# Side-chain replacements in a nanobody against a bacterial response regulatory domain

The target was a bacterial response regulatory domain-containing protein: MAASTKKILLVEDDRFLRRACEASLRQRGFTVVPAMDGEEGLRLARSETPDLILLDLLMPRLPGIEVLRALKADGATKNIPVLVLSNSSREQDVAEVMELGAVDYWVKANLSLKELSERVVRLLGG

The starting binder was this nanobody, numbered sequentially along its chain: QVQLQESGGGLVQAGGSLRLSCAASEHTSSGSVGGWFRQAPGKEREFVAAIFWNEENTYYADSVKGRFTISRDNAKRTQYLQMSSLKPEDTAVYYCAAFGLRSSDGRYTSSTYWGQGTQVTVSS

All structures and binding outcomes here are predictions from modeled target–binder complexes, not measurements.

1. The F52I variant was predicted to form a far weaker complex with the target than the starting design did. In the binder's CDR2, F52 had rested against target A20 and L113, but with isoleucine the nanobody could not be placed reliably. Both side chains are hydrophobic, so the shorter, branched isoleucine may have lost the ring's fit while offering nothing in return. The starting design remained the current lead.

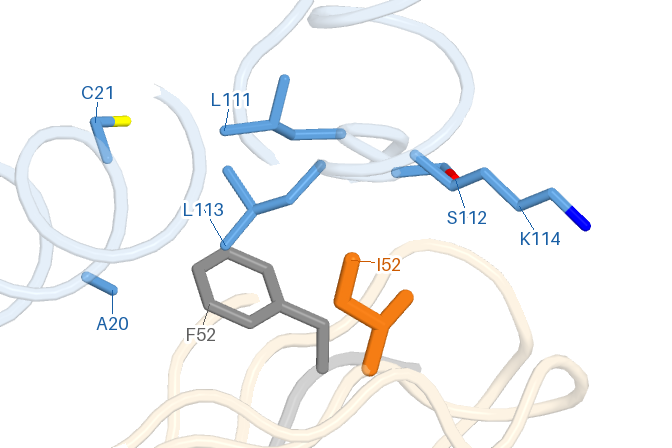
F52I beside target A20, C21 and L111 to K114, with the old side chain in gray, the new one in orange and target residues in blue. Each close-up shows one of several predicted models, with close polar atoms joined by dashes; only those that persist from model to model count as bonds in the text.

2. With T109Y, predicted target binding was enhanced. Neither threonine nor tyrosine at this CDR3 position made a lasting contact with the target. Elsewhere, binder Y59 lost its hydrogen bond to target S24, and binder R45 came near the like-charged target R15, so the contacts did not explain the gain. The variant became the current lead.

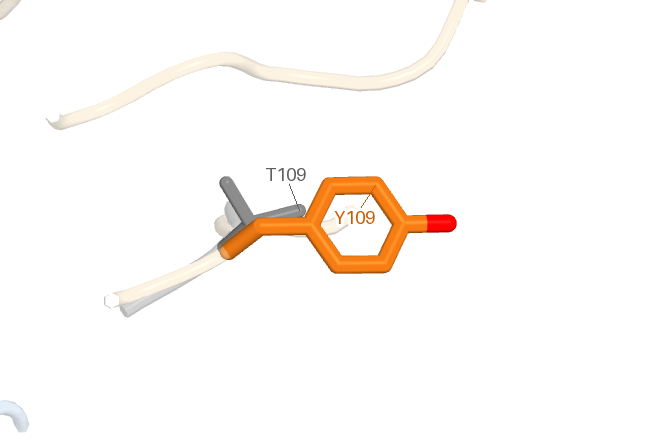
T109Y, with no target residue near enough to be drawn.

3. The G34L+N54R+E55D+Y108S variant was computed to bind about as well as the current lead. In CDR2, R54 lay against target N110, whereas asparagine had only brushed target L111. Binder D55 kept the glutamate's hydrogen bonds to target S112 and the L113 backbone, and also reached the backbone of target K114. In CDR3, serine gave up the contact between Y108 and target A109, while CDR1 position 34 still only grazed target F16. Gains and losses may have canceled, and none of these replacements was kept.

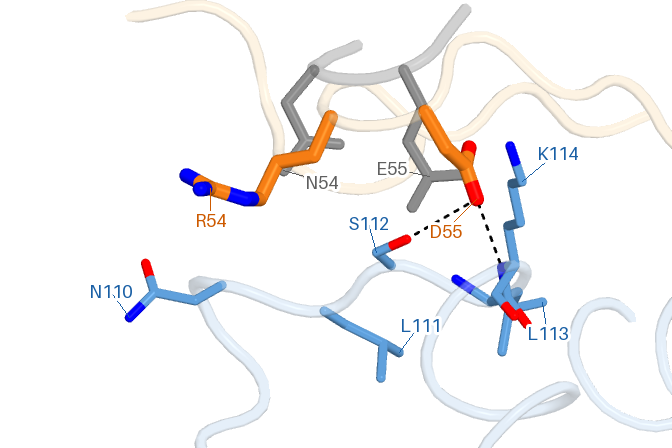
E55D and N54R beside the target stretch from N110 to K114.

4. For F52E, the modeled consequence was a large improvement in binding. The binder's phenylalanine had packed against target A20, L111 and L113. Glutamate still touched L113, and it formed hydrogen bonds to target S112 and the backbone of L113 and K114. Here a target loop runs into a helix, and the exposed backbone NH groups at the start of a helix are good partners for a carboxylate. That probably explains why glutamate outdid phenylalanine where isoleucine could not. Binder V33 also gained contact with target L113, although binder E55 came near the like-charged target E115. F52E joined T109Y in the current lead.

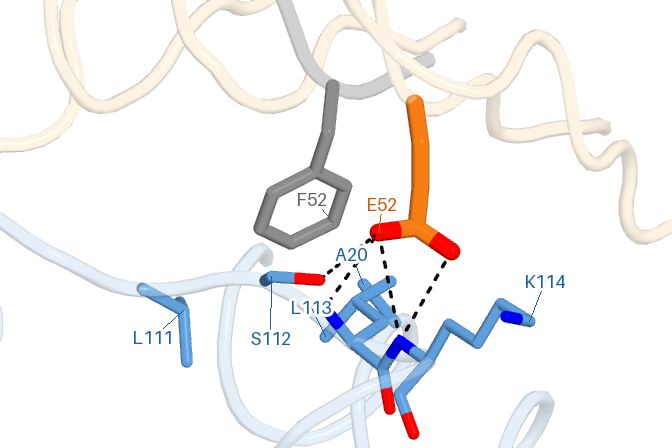
F52E with target A20, L111, S112, L113 and K114.

5. The predicted effect of F99G on binding was strongly detrimental. This CDR3 phenylalanine had lain among target F16, L17, K108 and L111, spanning a helix and a neighboring loop. Glycine, with no side chain, barely reached F16 and L17 and probably left a hydrophobic hollow unfilled. A new contact between binder N57 and target K114 did not compensate, and F99 was retained.

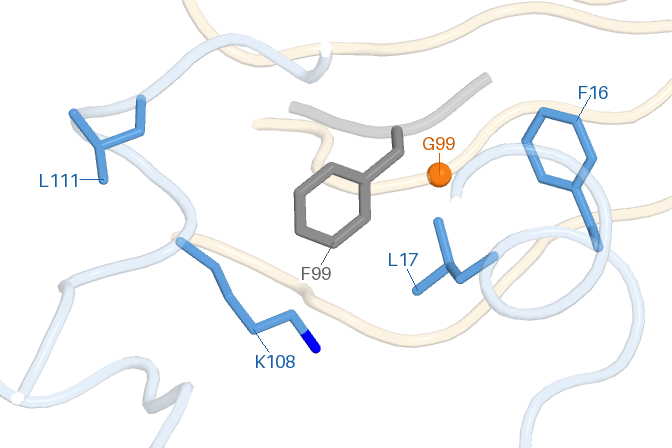
F99G with target F16, L17, K108 and L111.

6. The complex with the S32K+E55D+R107Y+S111K variant was predicted to be tighter than that with the current lead. Binder E55 had touched target K114 but sat close to target E115, and the shorter aspartate made no persistent contact, which may have eased repulsion between the acids. In CDR1, K32 skimmed target A109, N110 and L111, where serine had skimmed only L111. CDR3 positions 107 and 111 had no stable target contact before or after. No single replacement could be credited, and all four were carried forward.

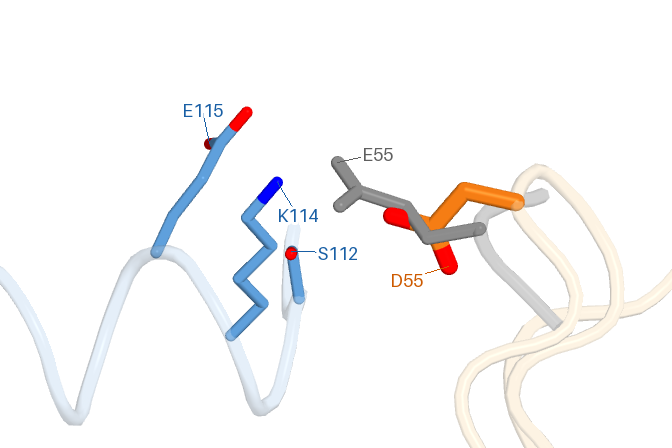
E55D with target S112, K114 and E115.

7. With Y109T, computed target binding was preserved. The restored CDR3 threonine lightly touched target A109, while binder Y108 lost its packing against that residue. The tyrosine that had helped earlier thus seemed dispensable in this background, a reminder that a replacement's value can depend on the surrounding sequence. With nothing gained, the current lead kept Y109.

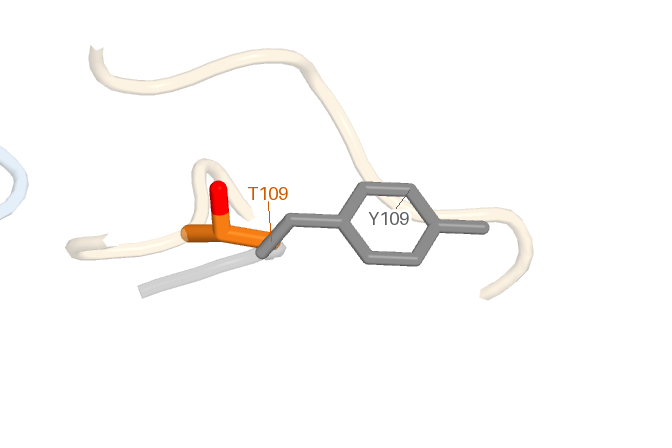
Y109T, with no target residue within drawing distance.

8. The G106Y variant was expected to bind the target worse. The CDR3 glycine had made no regular contact, whereas tyrosine lay against target K108 and A109 and formed a hydrogen bond through its backbone to target N87. However, binder F99 lost its contact with K108, and binder Y108 lost its contact with A109. The new ring apparently displaced residues already using that surface, and it was not adopted.

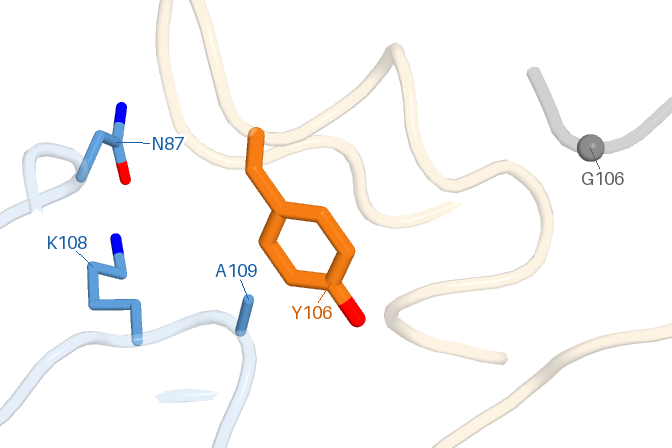
G106Y with target N87, K108 and A109, the old binder overlaid on the new pose.

9. For G35R+E52K+T58S+Y108I, predicted binding worsened greatly. No dependable pose emerged, so only the old contacts could guide an explanation. Lysine put a positive charge where binder E52 had accepted hydrogen bonds, and arginine added bulk at a CDR1 glycine close to target F16. Binder T58 had bonded through its backbone to target Q27, and binder Y108 had leaned on target A109. Any of the replacements might have contributed, and the current lead stood.

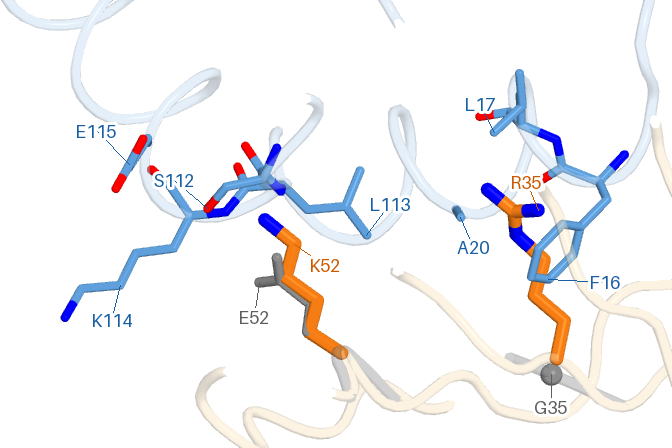
E52K and G35R overlaid on the earlier design's pose, with target F16, L17, A20 and S112 to E115.

10. The effect of Y59Q on modeled binding was severely detrimental. The CDR2 tyrosine had stretched across target A23, S24 and Q27 and over to L113. Glutamine kept only the contacts with A23 and S24, suggesting that a flexible, polar side chain could not cover this helical surface as a broad ring did. Y59 stayed.

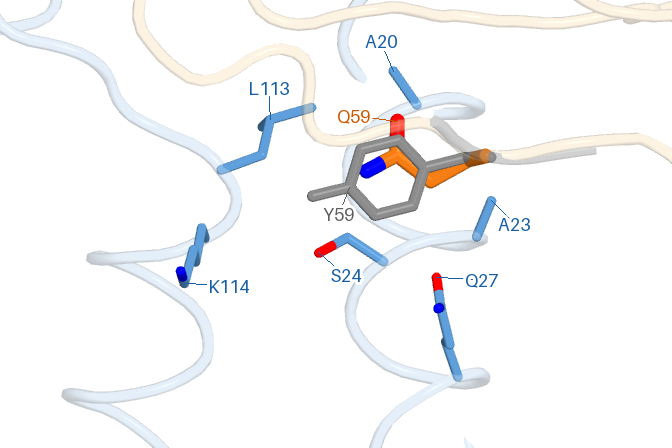
Y59Q with target A20, A23, S24, Q27, L113 and K114.

11. The target was predicted to form a much looser complex with the G35P+E52D+A97V+Y108N variant, for which no reliable arrangement was found. Aspartate kept the charge of binder E52 but may have been too short to reach the backbone of target L113 and K114. Proline and valine enlarged small binder residues next to target F16, and asparagine removed the ring that had met target A109. These possible causes could not be separated, and the variant was set aside.

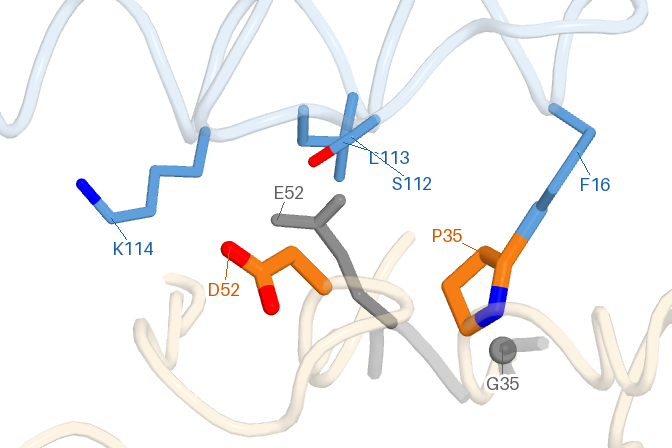
E52D and G35P with target F16, S112, L113 and K114.

12. With V33L+G34L+E52F+F99R, predicted target binding was sharply diminished. Phenylalanine at binder position 52 lay along target L111, S112 and L113 without the glutamate's hydrogen bonds. Binder R99 formed a salt bridge with target D14 and still touched F16 and L17, but it lost target L111 and approached the positive target K108. In CDR1, L33 kept target F16 and traded L113 for L17 and A20, while position 34 still only brushed F16. New contacts from binder D55, L101 and G106 did not rescue the variant. The changes at 52 and 99 were plausible causes, though neither was isolated here, and nothing was kept.

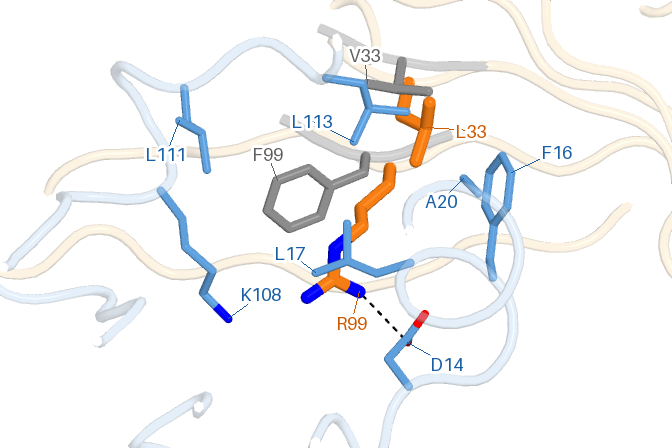
F99R and V33L with target D14, F16, L17, A20, K108, L111 and L113.

13. The A97P variant was computed to bind the target far worse. Proline touched target F16 as the CDR3 alanine had, but binder W114 lost its contact with F16, and binder F99 lost target K108. Binder L101, Y108 and S110 gained contacts with target A109, N87 and K108, respectively. Proline restricts the backbone and lacks an amide hydrogen, so it may have distorted the base of CDR3 and shifted the loop. The current lead kept A97.

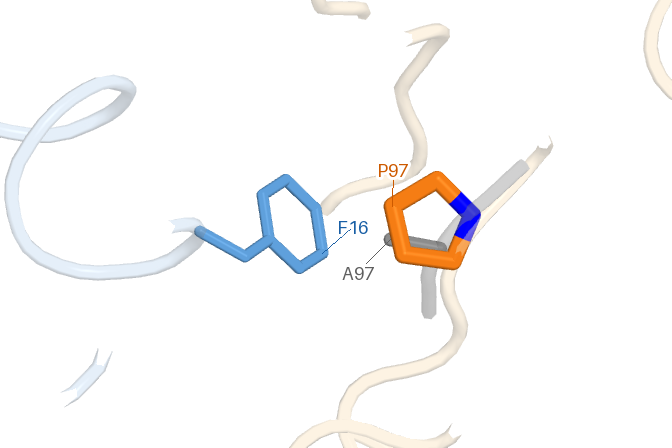
A97P with target F16.

14. For V33L, modeled binding held. Valine and leucine at this CDR1 position both rested on target F16 and L113, so the site seemed to accept a slightly larger aliphatic side chain without rewarding it. This also suggested that V33L alone had not caused the loss in variant 12. Valine was retained.

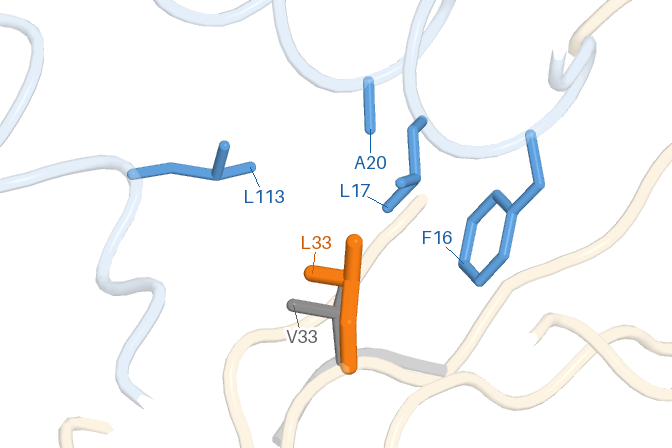
V33L with target F16, L17, A20 and L113.

15. The computed effect of G35F on binding was highly detrimental. The CDR1 glycine had only just touched target F16, and with phenylalanine the complex had no well-defined pose. Having no side chain at this position probably left room for the target's ring, which would also fit the losses in variants carrying G35R or G35P. G35 remained.

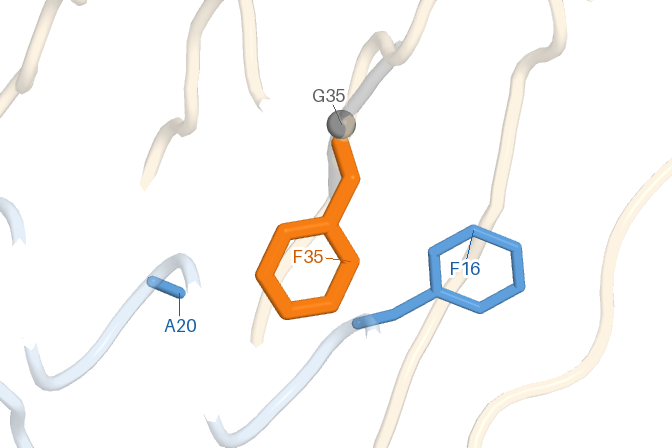
G35F with target F16 and A20.

16. The complex with the E52N+Y59G+A97L+Y108I variant was predicted to be far less tight than that with the current lead, and its geometry was uncertain. On the binder, asparagine shortened and neutralized the side chain facing target S112 to K114, and glycine removed the ring lying along target A23, S24 and Q27. Leucine may have crowded target F16, while isoleucine replaced the tyrosine next to target A109. The loss could not be assigned to one replacement, and none was adopted.

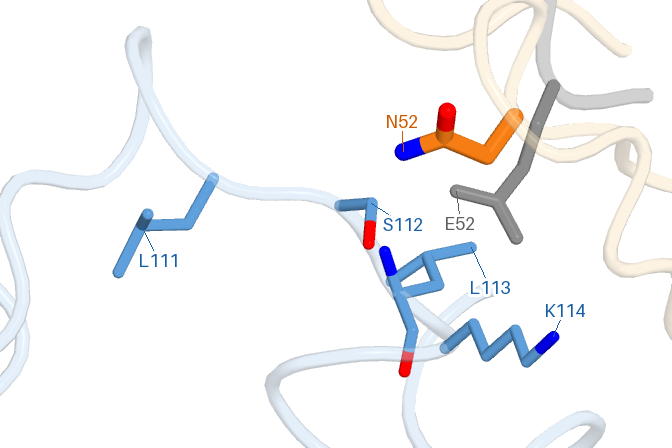
E52N with target L111, S112, L113 and K114.

The best design overall was variant 6, carrying S32K+F52E+E55D+R107Y+T109Y+S111K relative to the start. It had a confidently modeled interface and was predicted to bind far better than the starting nanobody.

Its sequence was: QVQLQESGGGLVQAGGSLRLSCAASEHTSSGKVGGWFRQAPGKEREFVAAIEWNDENTYYADSVKGRFTISRDNAKRTQYLQMSSLKPEDTAVYYCAAFGLRSSDGYYYSKTYWGQGTQVTVSS

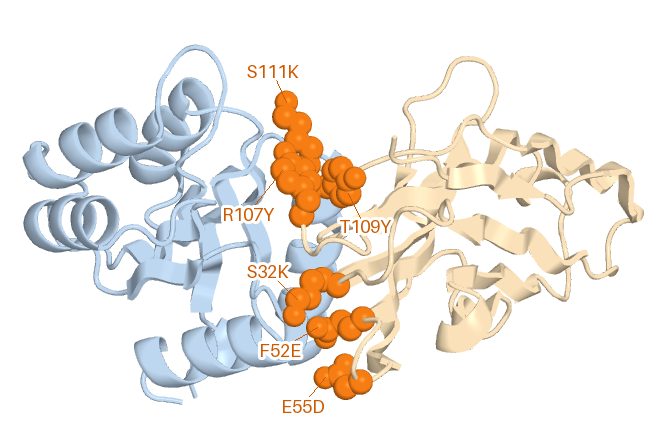
The whole final complex, with the target in pale blue, the binder in pale orange and the side chains that differ from the start as orange spheres.

The predictions favored a binder that surrounds target F16 with hydrophobic side chains while leaving it room. Binder F37, F99 and W114 supplied aromatic rings, position 33 accepted valine or leucine, and small residues were preferred at G35 and A97. Farther along the same target helix, Y59 provided a broad ring that glutamine could not replace. Binder F47 against target R19 and A23, and binder T112 bonded to target D14, also belonged to the interface, but like F37 and W114 they were never varied.

The largest predicted gain came from glutamate at binder position 52, hydrogen-bonded to target S112 and the backbone of L113 and K114. The models argued against isoleucine there, bulk at binder position 35, proline at 97, loss of the ring at 59 or 99, and a tyrosine at 106 that gained contacts at the expense of F99 and Y108.